Scientist: How does the starting nanobody sit on its target, actin-related protein 2/3 complex subunit 5? Here are both sequences, each numbered along the chain shown.
Target: LLFTGNMTAALQAALKNPPINTKSQSVKDRAESIVLKVLISFKASDIEKAVQSLDKNGVDLLMKYIYKGFESPSDNSSAVLLQWHEKALAAGGVGSIVRVLTARKTV
Starting nanobody: EVQLVESGGGLVQTGGSLRLSCTASGSNFILIFEGWYRQVPGTQYELVAGIAALGTIVYEDSVKGRFTISRDNAKNTLYLQMNSLKPEDTGMYYCAGPVLGAPDPSWGQGTQVTVSS

The two are predicted to dock like this:
Amino acid sequence: LLFTGNMTAALQAALKNPPINTKSQSVKDRAESIVLKVLISFKASDIEKAVQSLDKNGVDLLMKYIYKGFESPSDNSSAVLLQWHEKALAAGGVGSIVRVLTARKTV
Amino acid sequence: EVQLVESGGGLVQTGGSLRLSCTASGSNFILIFEGWYRQVPGTQYELVAGIAALGTIVYEDSVKGRFTISRDNAKNTLYLQMNSLKPEDTGMYYCAGPVLGAPDPSWGQGTQVTVSS
């Protein structure tokens, strides 16, 4: 309850206000780093509940951050991000993947 | 870098079957998600089916029950068994997937599937 609730609330807060209003890449990079730190801090057993607490827009944004993390992986982050990816995919279905992958294909 | 090569496309009548193959080659790569995408020219890509690295499988609603995705890890080959084909399944089919540590997904050149009435 306490751990799971706090981490889920932290995730939801990090996803609620993406830095779409800024032109600064350093602000966007910092926001991405914060989300990734939150994701990496989860126990694997808590990931499914956290994903299930998100609406469709939240799952889509989560998937974008997951794939951003895959671009610059570390040994510890890759294993946790793969677990997040599996649960986000199960929750968001084909739509969650298509929007992320096709958006990254455009210039 | 990883190369993806599709094969198995062709012309088939409605109700027929095709099996697509996608072989991945390269050194020291991990595909995070391996998917089959299709496109009719002038439209957006549609993800038909895919397998994530840890085994989660997804299908587009319109192909569930007719298409089966599978993977042979020893051969680095992804398969799509397409049964009960319909004219609306016509399109160019691509194998694609994001690679761990790479900024962009890898894409094959595509294989044409044409389903006639």
């Amino acid at each position: 309850l306490l751990f799971t609730g706090n981490m889920t609330a932290a995730l939801q807060a990090a996803l609620k206000n993406p830095p779409i209003n800024t032109k600064s890449q350093s602000v966007k990079d910092r926001a991405e780093s914060i989300v990734l730190k939150v994701l990496i801090s989860f126990k694997a057993s808590d990931i499914e509940k956290a994903v299930q607490s998100l609406d469709k827009n939240g799952v889509d944004l989560l998937m974008k951050y997951i794939y951003k993390g895959f671009e610059s992986p570390s040994d510890n982050s890759s294993a946790v991000l793969l677990q997040w990816h599996e649960k986000a995919l199960a929750a968001g279905g084909v739509g969650s993947i298509v929007r992320v992958l096709t958006a990254r294909k455009t210039v | 870098e990883v190369q993806l090569v599709e094969s198995g496309g062709g012309l088939v009548q409605t109700g027929g079957s095709l099996r697509l193959s996608c072989t991945a080659s390269g050194s020291n790569f991990i595909l995070i998600f391996e998917g089959w995408y299709r496109q009719v020219p002038g439209t957006q890509y549609e993800l038909v089916a895919g397998i994530a690295a840890l085994g989660t499988i997804v299908y587009e609603d319109s192909v569930k029950g007719r298409f089966t995705i599978s993977r042979d890890n020893a051969k680095n080959t992804l398969y799509l068994q397409m049964n009960s084909l319909k004219p609306e399944d016509t399109g160019m089919y691509y194998c694609a997937g994001p690679v761990l540590g790479a900024p962009d997904p890898s894409w094959g050149q595509g294989t044409q599937v044409t389903v006639s009435s």

Colleague: One caution first: the structures here are modelled, and any effect on binding we mention is a computer's prediction, not a measurement. Whether any of these designs really binds is unknown. The target is part of the complex that starts branched actin filaments. In the model, the nanobody lies across target helices and a nearby loop. From CDR1, Ile32 rests on target Phe70 and His85, and Phe33 on His85, Leu89 and Ile97. In CDR2, Leu54 covers Leu82, Gln83 and Glu86, Thr56 hydrogen-bonds to Glu86, and Val58 meets Leu89 and Val94. In CDR3, Pro98 touches Tyr67, Leu100 touches Phe70 and Pro73, and Gly101 shares a backbone-to-backbone hydrogen bond with Phe70. This design is the first parent.

Scientist: The first step is p.Phe33Tyr + p.Leu100Asn. Phe33 sits among His85, Leu89 and Ile97, and Leu100 against Phe70 and Pro73. What happens?

Colleague: The pair underperforms the parent in silico, so the parent stays. The model gives no reliable placement for either new side chain. Both mutations add polarity where the target is largely greasy, which may be the cost, though the two can't be separated.

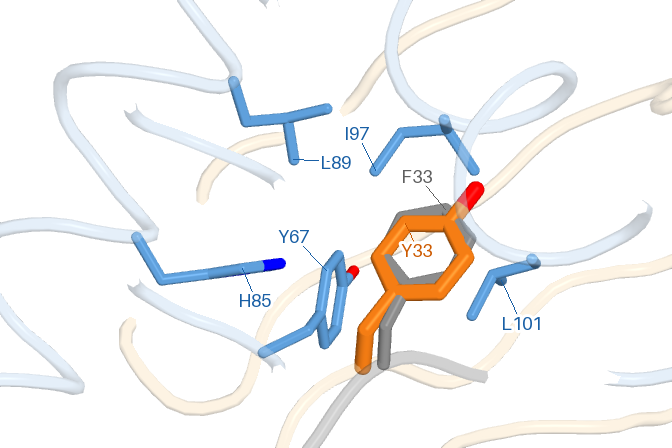
Close-up of p.Phe33Tyr, with the old side chain in gray, the new one in orange, and target residues Tyr67, His85, Leu89, Ile97 and Leu101 in blue. In every panel, a dashed line is a polar contact in that particular model; only those that persist from model to model count as bonds in the text.

Scientist: Next, p.Leu54Phe + p.Tyr59Leu. Leu54 covers Leu82, Gln83 and Glu86 and holds Glu86 through its backbone, while Tyr59 only grazes Val94. Does the larger ring help?

Colleague: No, a predicted loss, and the parent is kept. Yet Phe54 keeps all of Leu54's contacts, Leu59 still grazes Val94, and Val58 even picks up target Gly93. The contacts don't explain the drop.

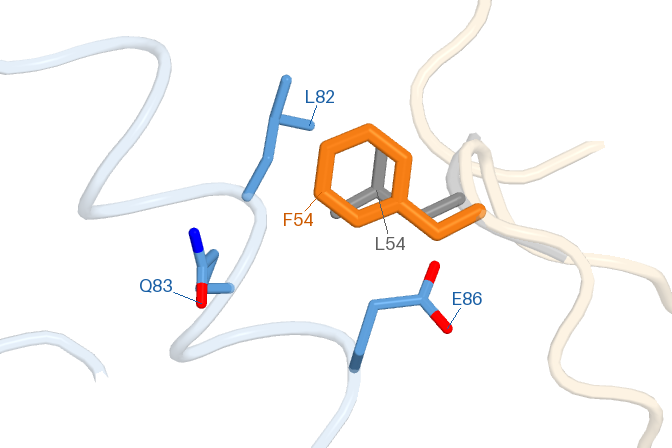
Close-up of p.Leu54Phe beside target residues Leu82, Gln83 and Glu86.

Scientist: Now p.Pro98Gly + p.Asp104His in CDR3. Pro98 rests on target Tyr67, and Asp104 lies at the edge of target Arg104. How does that fare?

Colleague: The predicted effect is neutral, and the parent isn't replaced. Gly98 has no lasting contact, and His104 is as marginal as Asp104 was. Elsewhere, Phe33 and Tyr37 reach target Leu101, and Thr56 reaches Ala90. Those gains may offset the lost proline contact.

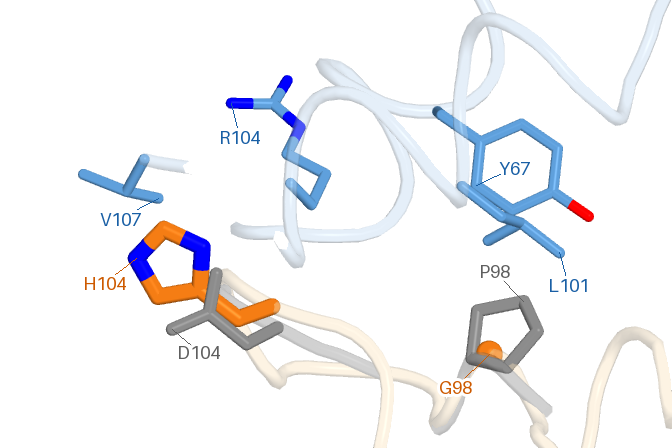
Close-up of p.Pro98Gly and p.Asp104His with target residues Tyr67, Leu101, Arg104 and Val107.

Scientist: Back in CDR2, the step is p.Leu54Glu + p.Val58Asp. Leu54 covers Leu82, Gln83 and Glu86, and Val58 sits on Leu89 and Val94. What do two acids do there?

Colleague: They bring a large predicted loss, so the parent stands. Neither acid can be placed with confidence. A likely reason is charge: Glu54 would sit near the target's own Glu86, and Asp58 would face greasy residues. The share of each is unknown.

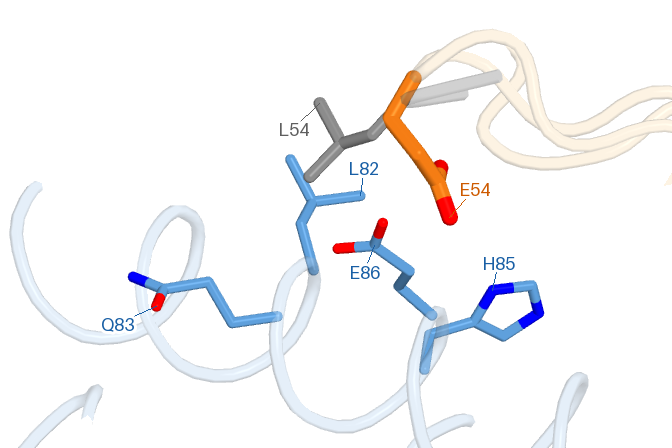
Close-up of p.Leu54Glu near target residues Leu82, Gln83, His85 and Glu86.

Scientist: And p.Ile32Leu + p.Leu100Phe? Ile32 touches Phe70 and His85, and Leu100 touches Phe70 and Pro73.

Colleague: This variant is expected to be a weaker binder than the parent, which carries on. Neither new residue has a trustworthy position. Both stay greasy, so lost greasiness can't be the reason; a poorer fit of shape is possible, but the contacts don't show it.

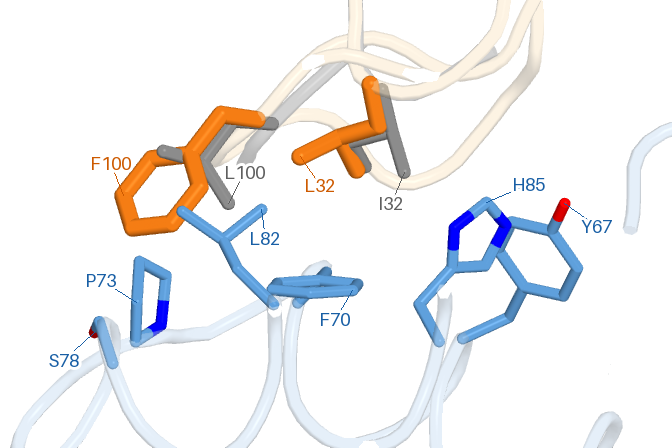
Close-up of p.Ile32Leu and p.Leu100Phe with target residues Tyr67, Phe70, Pro73, Ser78, Leu82 and His85.

Scientist: The next step is p.Thr56Ile + p.Val58Pro. Thr56 hydrogen-bonds to Glu86 through both backbone and side chain and touches Leu89; Val58 covers Leu89 and Val94.

Colleague: The predicted effect is strongly negative, and the parent is unchanged. The model can't settle either residue. Isoleucine's side chain can't form a hydrogen bond, so part of the hold on Glu86 is probably lost, but Pro58 may matter as much.

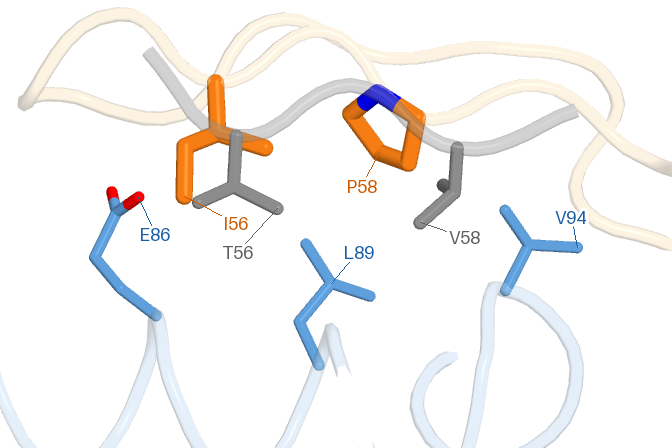
Close-up of p.Thr56Ile and p.Val58Pro with target residues Glu86, Leu89 and Val94.

Scientist: What about p.Ile32Arg + p.Leu100Met? The old residues are the same greasy pair, Ile32 on Phe70 and His85, Leu100 on Phe70 and Pro73.

Colleague: It underperforms the parent by a wide margin in silico, and nothing is carried forward. No dependable contacts appear for Arg32 or Met100. A charged arginine where isoleucine met Phe70 is the likelier problem, though the pairing leaves that unproven.

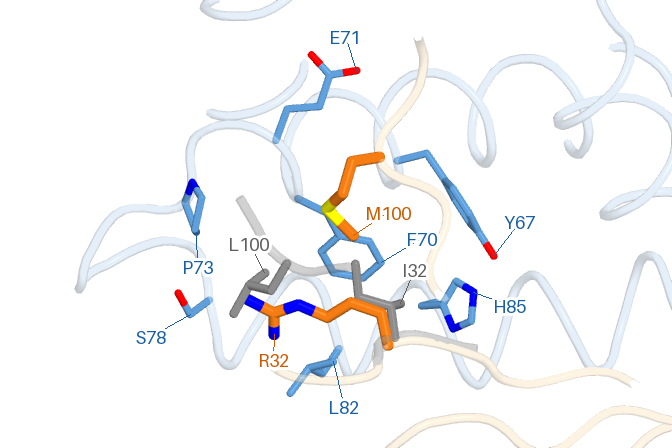
Close-up of p.Ile32Arg and p.Leu100Met with target residues Tyr67, Phe70, Glu71, Pro73, Ser78, Leu82 and His85.

Scientist: Now p.Leu100Pro + p.Gly101Leu. Leu100 touches Phe70 and Pro73, and Gly101 shares the backbone hydrogen bond with Phe70.

Colleague: This pair outperforms the parent in silico and becomes the new parent. Oddly, it seems to give up contacts: Pro100 just skims target Arg104, Leu101 finds no steady partner, and Pro98 leaves Tyr67. Only Val58 gains, on Gly93. The contacts don't account for the improvement; a stiffer loop from the proline is one possibility.

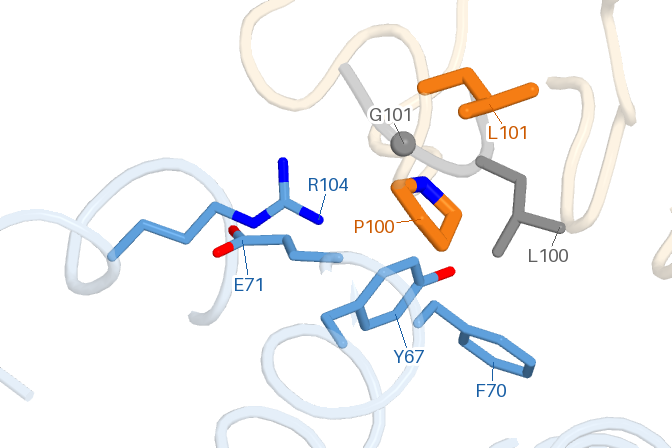
Close-up of p.Leu100Pro and p.Gly101Leu, the old binder laid onto the new pose, with target residues Tyr67, Phe70, Glu71 and Arg104.

Scientist: On that parent, the step is p.Leu54Lys + p.Thr56Ile. Leu54 now covers Leu82 and Glu86, with its backbone bonded to Glu86; Thr56 hydrogen-bonds to Glu86 and touches Leu89 and Ala90.

Colleague: A large predicted loss; the parent remains. Neither replacement is placed reliably. Lysine's charge could in principle attract Glu86, but that doesn't rescue the pair. Ile56 again lacks a side chain able to hydrogen-bond, which may contribute.

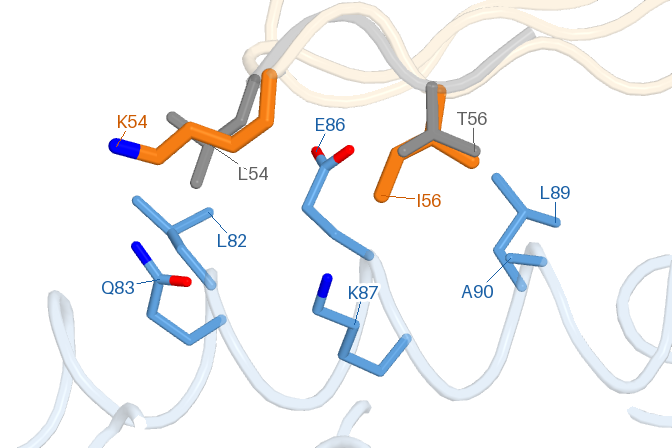
Close-up of p.Leu54Lys and p.Thr56Ile, the variant laid onto the earlier design's pose, with target residues Leu82, Gln83, Glu86, Lys87, Leu89 and Ala90.

Scientist: Then p.Leu54His + p.Pro100Ile. Leu54 holds Leu82 and Glu86, while Pro100 only brushes target Arg104.

Colleague: The variant is expected to be a much weaker binder, so the parent is retained. The model is unsure of both residues. His54 is more polar than leucine, a poorer match for Leu82, but Ile100 also removes the recently gained proline, so the blame can't be divided.

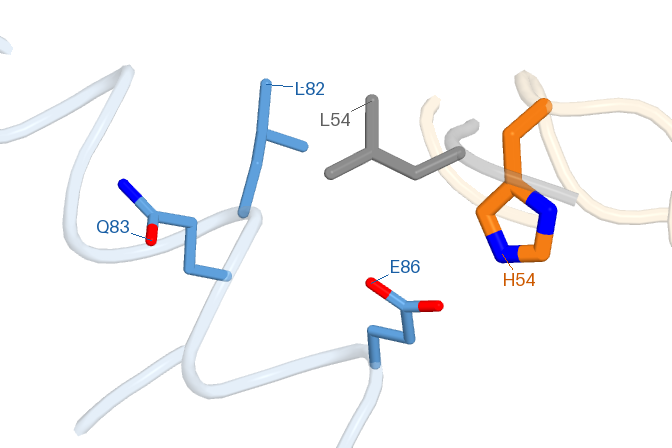
Close-up of p.Leu54His with target residues Leu82, Gln83 and Glu86.

Scientist: And p.Leu54Ile + p.Gly55Arg? Leu54 has the same contacts as before, and Gly55 lies just at the edge of Glu86.

Colleague: Again the predicted effect is strongly negative, and the parent holds. No firm contacts can be read for Ile54 or Arg55. Ile54 is still greasy, so the bulk of arginine in place of glycine is a reasonable suspect, no more than that.

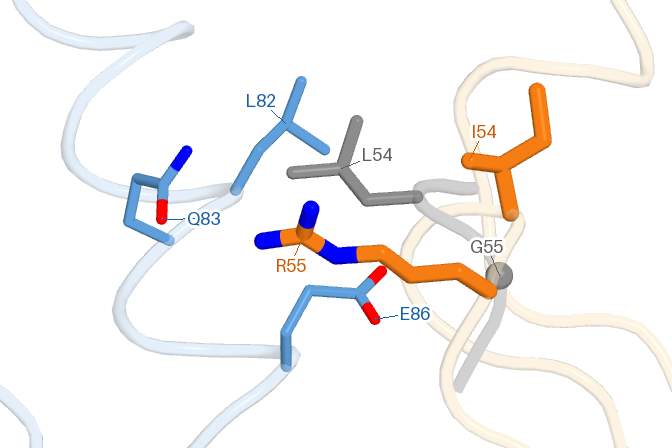
Close-up of p.Leu54Ile and p.Gly55Arg, the variant laid onto the earlier design's pose, with target residues Leu82, Gln83 and Glu86.

Scientist: The next step is p.Ile32Leu + p.Leu54Phe. In this parent Ile32 touches Phe70, Leu82 and His85, and Leu54 touches Leu82 and Glu86.

Colleague: It falls far behind the parent in silico, which stays in place. Neither side chain gets a reliable position. Both residues meet Leu82 and both stay greasy, so size or shape may matter here, but the contacts don't settle it.

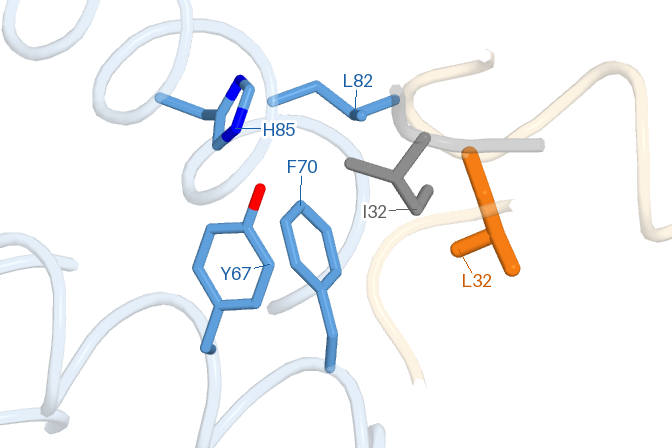
Close-up of p.Ile32Leu with target residues Tyr67, Phe70, Leu82 and His85.

Scientist: Now p.Leu54His + p.Pro103Tyr. Leu54 covers Leu82 and Glu86; Pro103 has no steady contact with the target.

Colleague: A large predicted loss, with the parent unchanged. The new residues can't be placed with confidence. Since Pro103 had little to lose, replacing greasy Leu54 with a more polar histidine is the likelier cause, but Tyr103 isn't cleared.

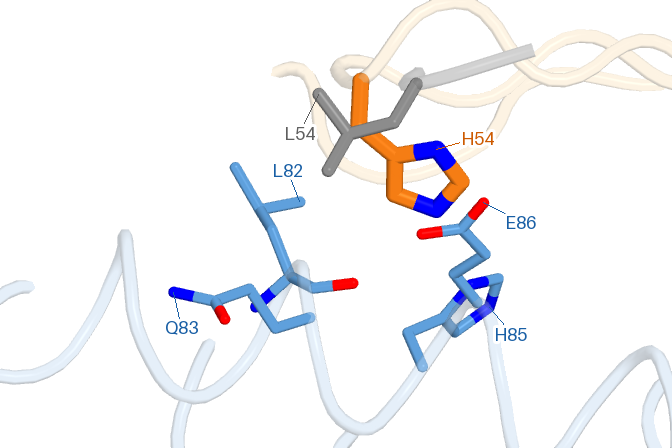
Close-up of p.Leu54His with target residues Leu82, Gln83, His85 and Glu86.

Scientist: What does p.Ala52His + p.Pro105Tyr do? Ala52 makes only light contact with His85, Glu86 and Leu89, and Pro105 has no steady partner.

Colleague: It underperforms in silico, and the parent is kept. His52 gains real contacts, touching Leu82 and Glu86 and hydrogen-bonding to His85; Ala53 reaches Leu82, and Tyr105 grazes Glu71. But Leu47 leaves Ile97 and Val98, and Leu54 loses its backbone hydrogen bond to Glu86. The bulkier histidine may disturb its neighbors.

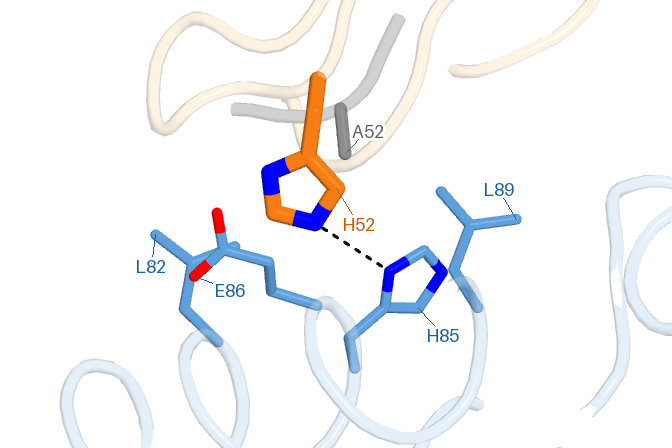
Close-up of p.Ala52His with target residues Leu82, His85, Glu86 and Leu89.

Scientist: Next comes p.Pro98Tyr + p.Pro103Lys. Pro98 now rests on Ile97 and target Leu101, and Pro103 still has no steady contact.

Colleague: A predicted gain, and the pair goes into the new parent. Tyr98 touches Tyr67 and target Leu101, and Lys103 meets Glu71, where opposite charges probably suit each other. The nanobody's Leu101 also gains a backbone-to-backbone hydrogen bond with Phe70 and a contact with Pro73. Neither mutation can take sole credit.

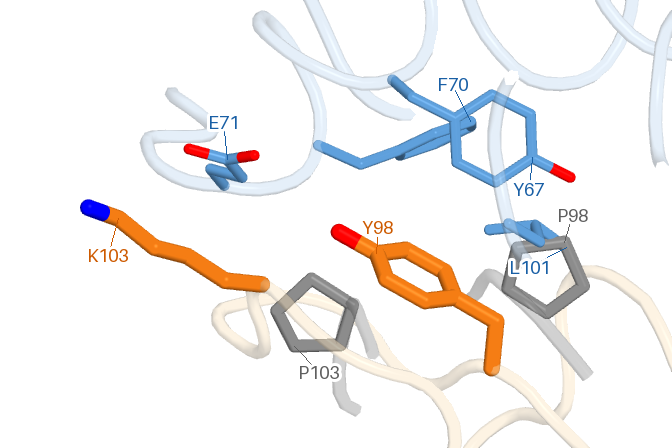
Close-up of p.Pro98Tyr and p.Pro103Lys, the old binder laid onto the new pose, with target residues Tyr67, Phe70, Glu71 and Leu101.

Scientist: From there, p.Gly55Ile + p.Tyr98Leu. Gly55 skirts Glu86, and Tyr98 sits on Tyr67 and target Leu101.

Colleague: The variant is expected to bind far more weakly, so the parent survives. Neither Ile55 nor Leu98 has a believable placement. Leu98 lacks the aromatic ring that met Tyr67, which may hurt, but bulk at position 55 is an equally open explanation.

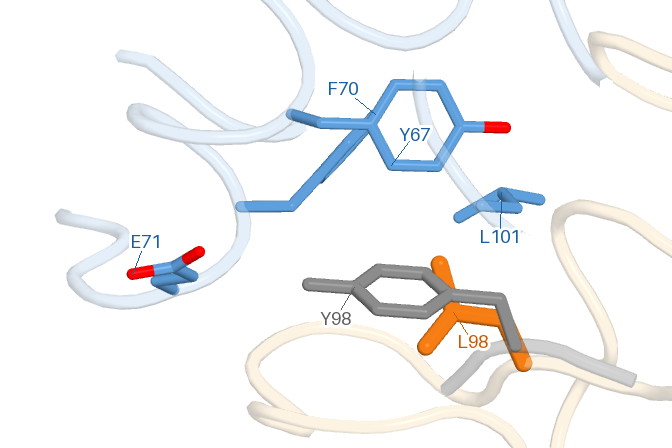
Close-up of p.Tyr98Leu, the variant laid onto the earlier design's pose, with target residues Tyr67, Phe70, Glu71 and Leu101.

Scientist: And p.Ala52Tyr + p.Val58Tyr? Ala52 lightly touches His85, Glu86 and Leu89; Val58 covers Leu89, Gly93 and Val94.

Colleague: The predicted effect is strongly negative, and the parent stays. The model finds no secure position for either tyrosine. Both are much larger than what they replace, so crowding is the likely trouble.

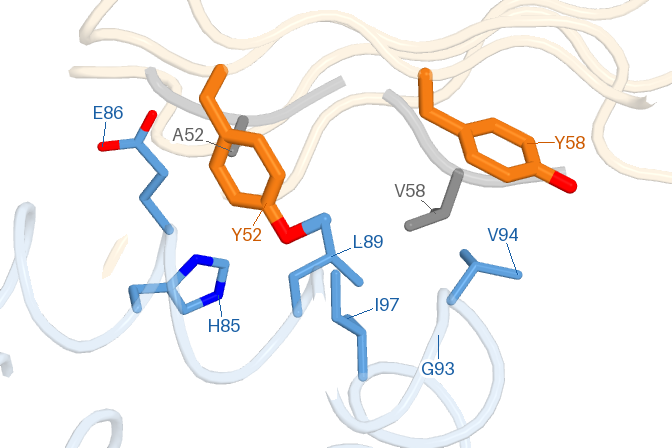
Close-up of p.Ala52Tyr and p.Val58Tyr with target residues His85, Glu86, Leu89, Gly93, Val94 and Ile97.

Scientist: The next step is p.Leu101Gly + p.Pro105Val. The nanobody's Leu101 has the backbone hydrogen bond with Phe70 and touches Pro73; Pro105 touches target Leu101.

Colleague: This one outperforms the parent in silico and replaces it. Gly101 keeps the backbone bond without the Pro73 contact, and Val105 touches target Leu101 and Ala103. Tyr98 adds Phe70, Thr56 adds a contact with Glu86, and Asp104's side chain hydrogen-bonds to the backbone of Ala103. Ile32 gives up Leu82. The added greasy contact of Val105 may help, but the mutations came together.

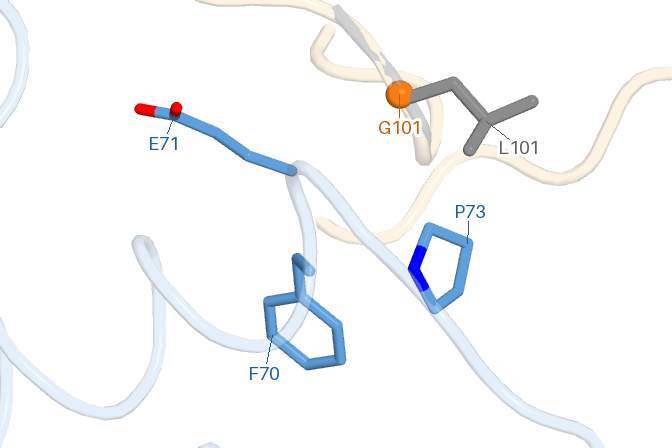
Close-up of p.Leu101Gly with target residues Phe70, Glu71 and Pro73.

Scientist: Now p.Pro100Ile + p.Asp104Asn. Pro100 barely meets Phe70 and Pro73, while Asp104 touches Thr102 and hydrogen-bonds to the backbone of Ala103.

Colleague: A predicted loss, so the parent is not replaced. Ile100 does sit more fully on Phe70 and Pro73. Asn104, however, shifts to target Arg104 and Thr106 and loses the bond to Ala103. Tyr45 also leaves Arg104, and Tyr98 leaves target Leu101. Losing aspartate's negative charge beside these basic residues may be part of it.

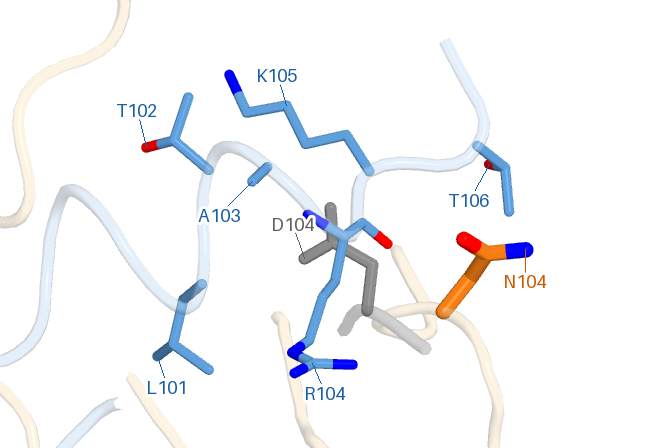
Close-up of p.Asp104Asn with target residues Leu101, Thr102, Ala103, Arg104, Lys105 and Thr106.

Scientist: So which design ends up best?

Colleague: The parent made by p.Leu101Gly + p.Pro105Val. Compared with the start, it carries p.Pro98Tyr, p.Leu100Pro, p.Pro103Lys and p.Pro105Val, with glycine back at 101. It is expected to be a far stronger binder than the starting design.
Final nanobody: EVQLVESGGGLVQTGGSLRLSCTASGSNFILIFEGWYRQVPGTQYELVAGIAALGTIVYEDSVKGRFTISRDNAKNTLYLQMNSLKPEDTGMYYCAGYVPGAKDVSWGQGTQVTVSS

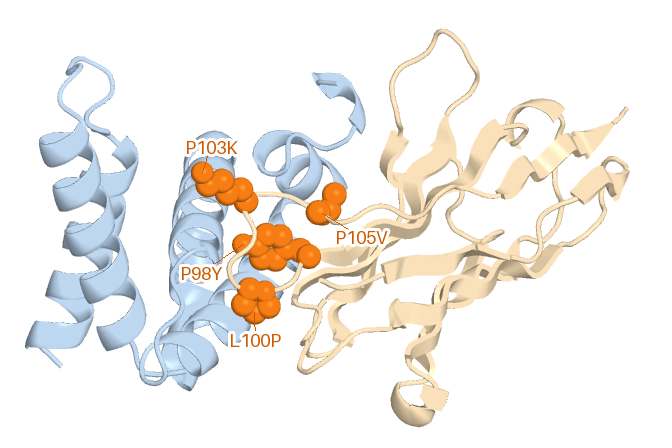
The whole final complex, with the target in pale blue, the binder in pale orange, and side chains that differ from the start as orange spheres.

Scientist: What does this target want from a binder?

Colleague: The predictions favor a greasy CDR1 and CDR2 surface with one polar anchor. Keep Ile32 and Phe33 against the patch around Phe70, His85, Leu89 and Ile97. Keep Leu54 on Leu82 and Glu86: every replacement tried there, greasy, polar or charged, came with a loss, though always beside another mutation. Thr56 should keep its hydrogen bonds to Glu86, and Val58 should stay compact and greasy over Leu89, Gly93 and Val94. Avoid bulk at Ala52 and Gly55.

Scientist: And in CDR3?

Colleague: There the predictions favor an aromatic residue at 98, for Tyr67, Phe70 and target Leu101, and proline at 100, though its contacts don't say why. Glycine at 101 can keep the backbone bond to Phe70, but leucine there was also part of a gain. Lysine at 103 may suit Glu71, a small greasy valine at 105 suits target Leu101 and Ala103, and aspartate at 104 is worth keeping once it reaches Ala103. Because the mutations came in pairs, each of these lessons is a lead to test singly, not a settled rule.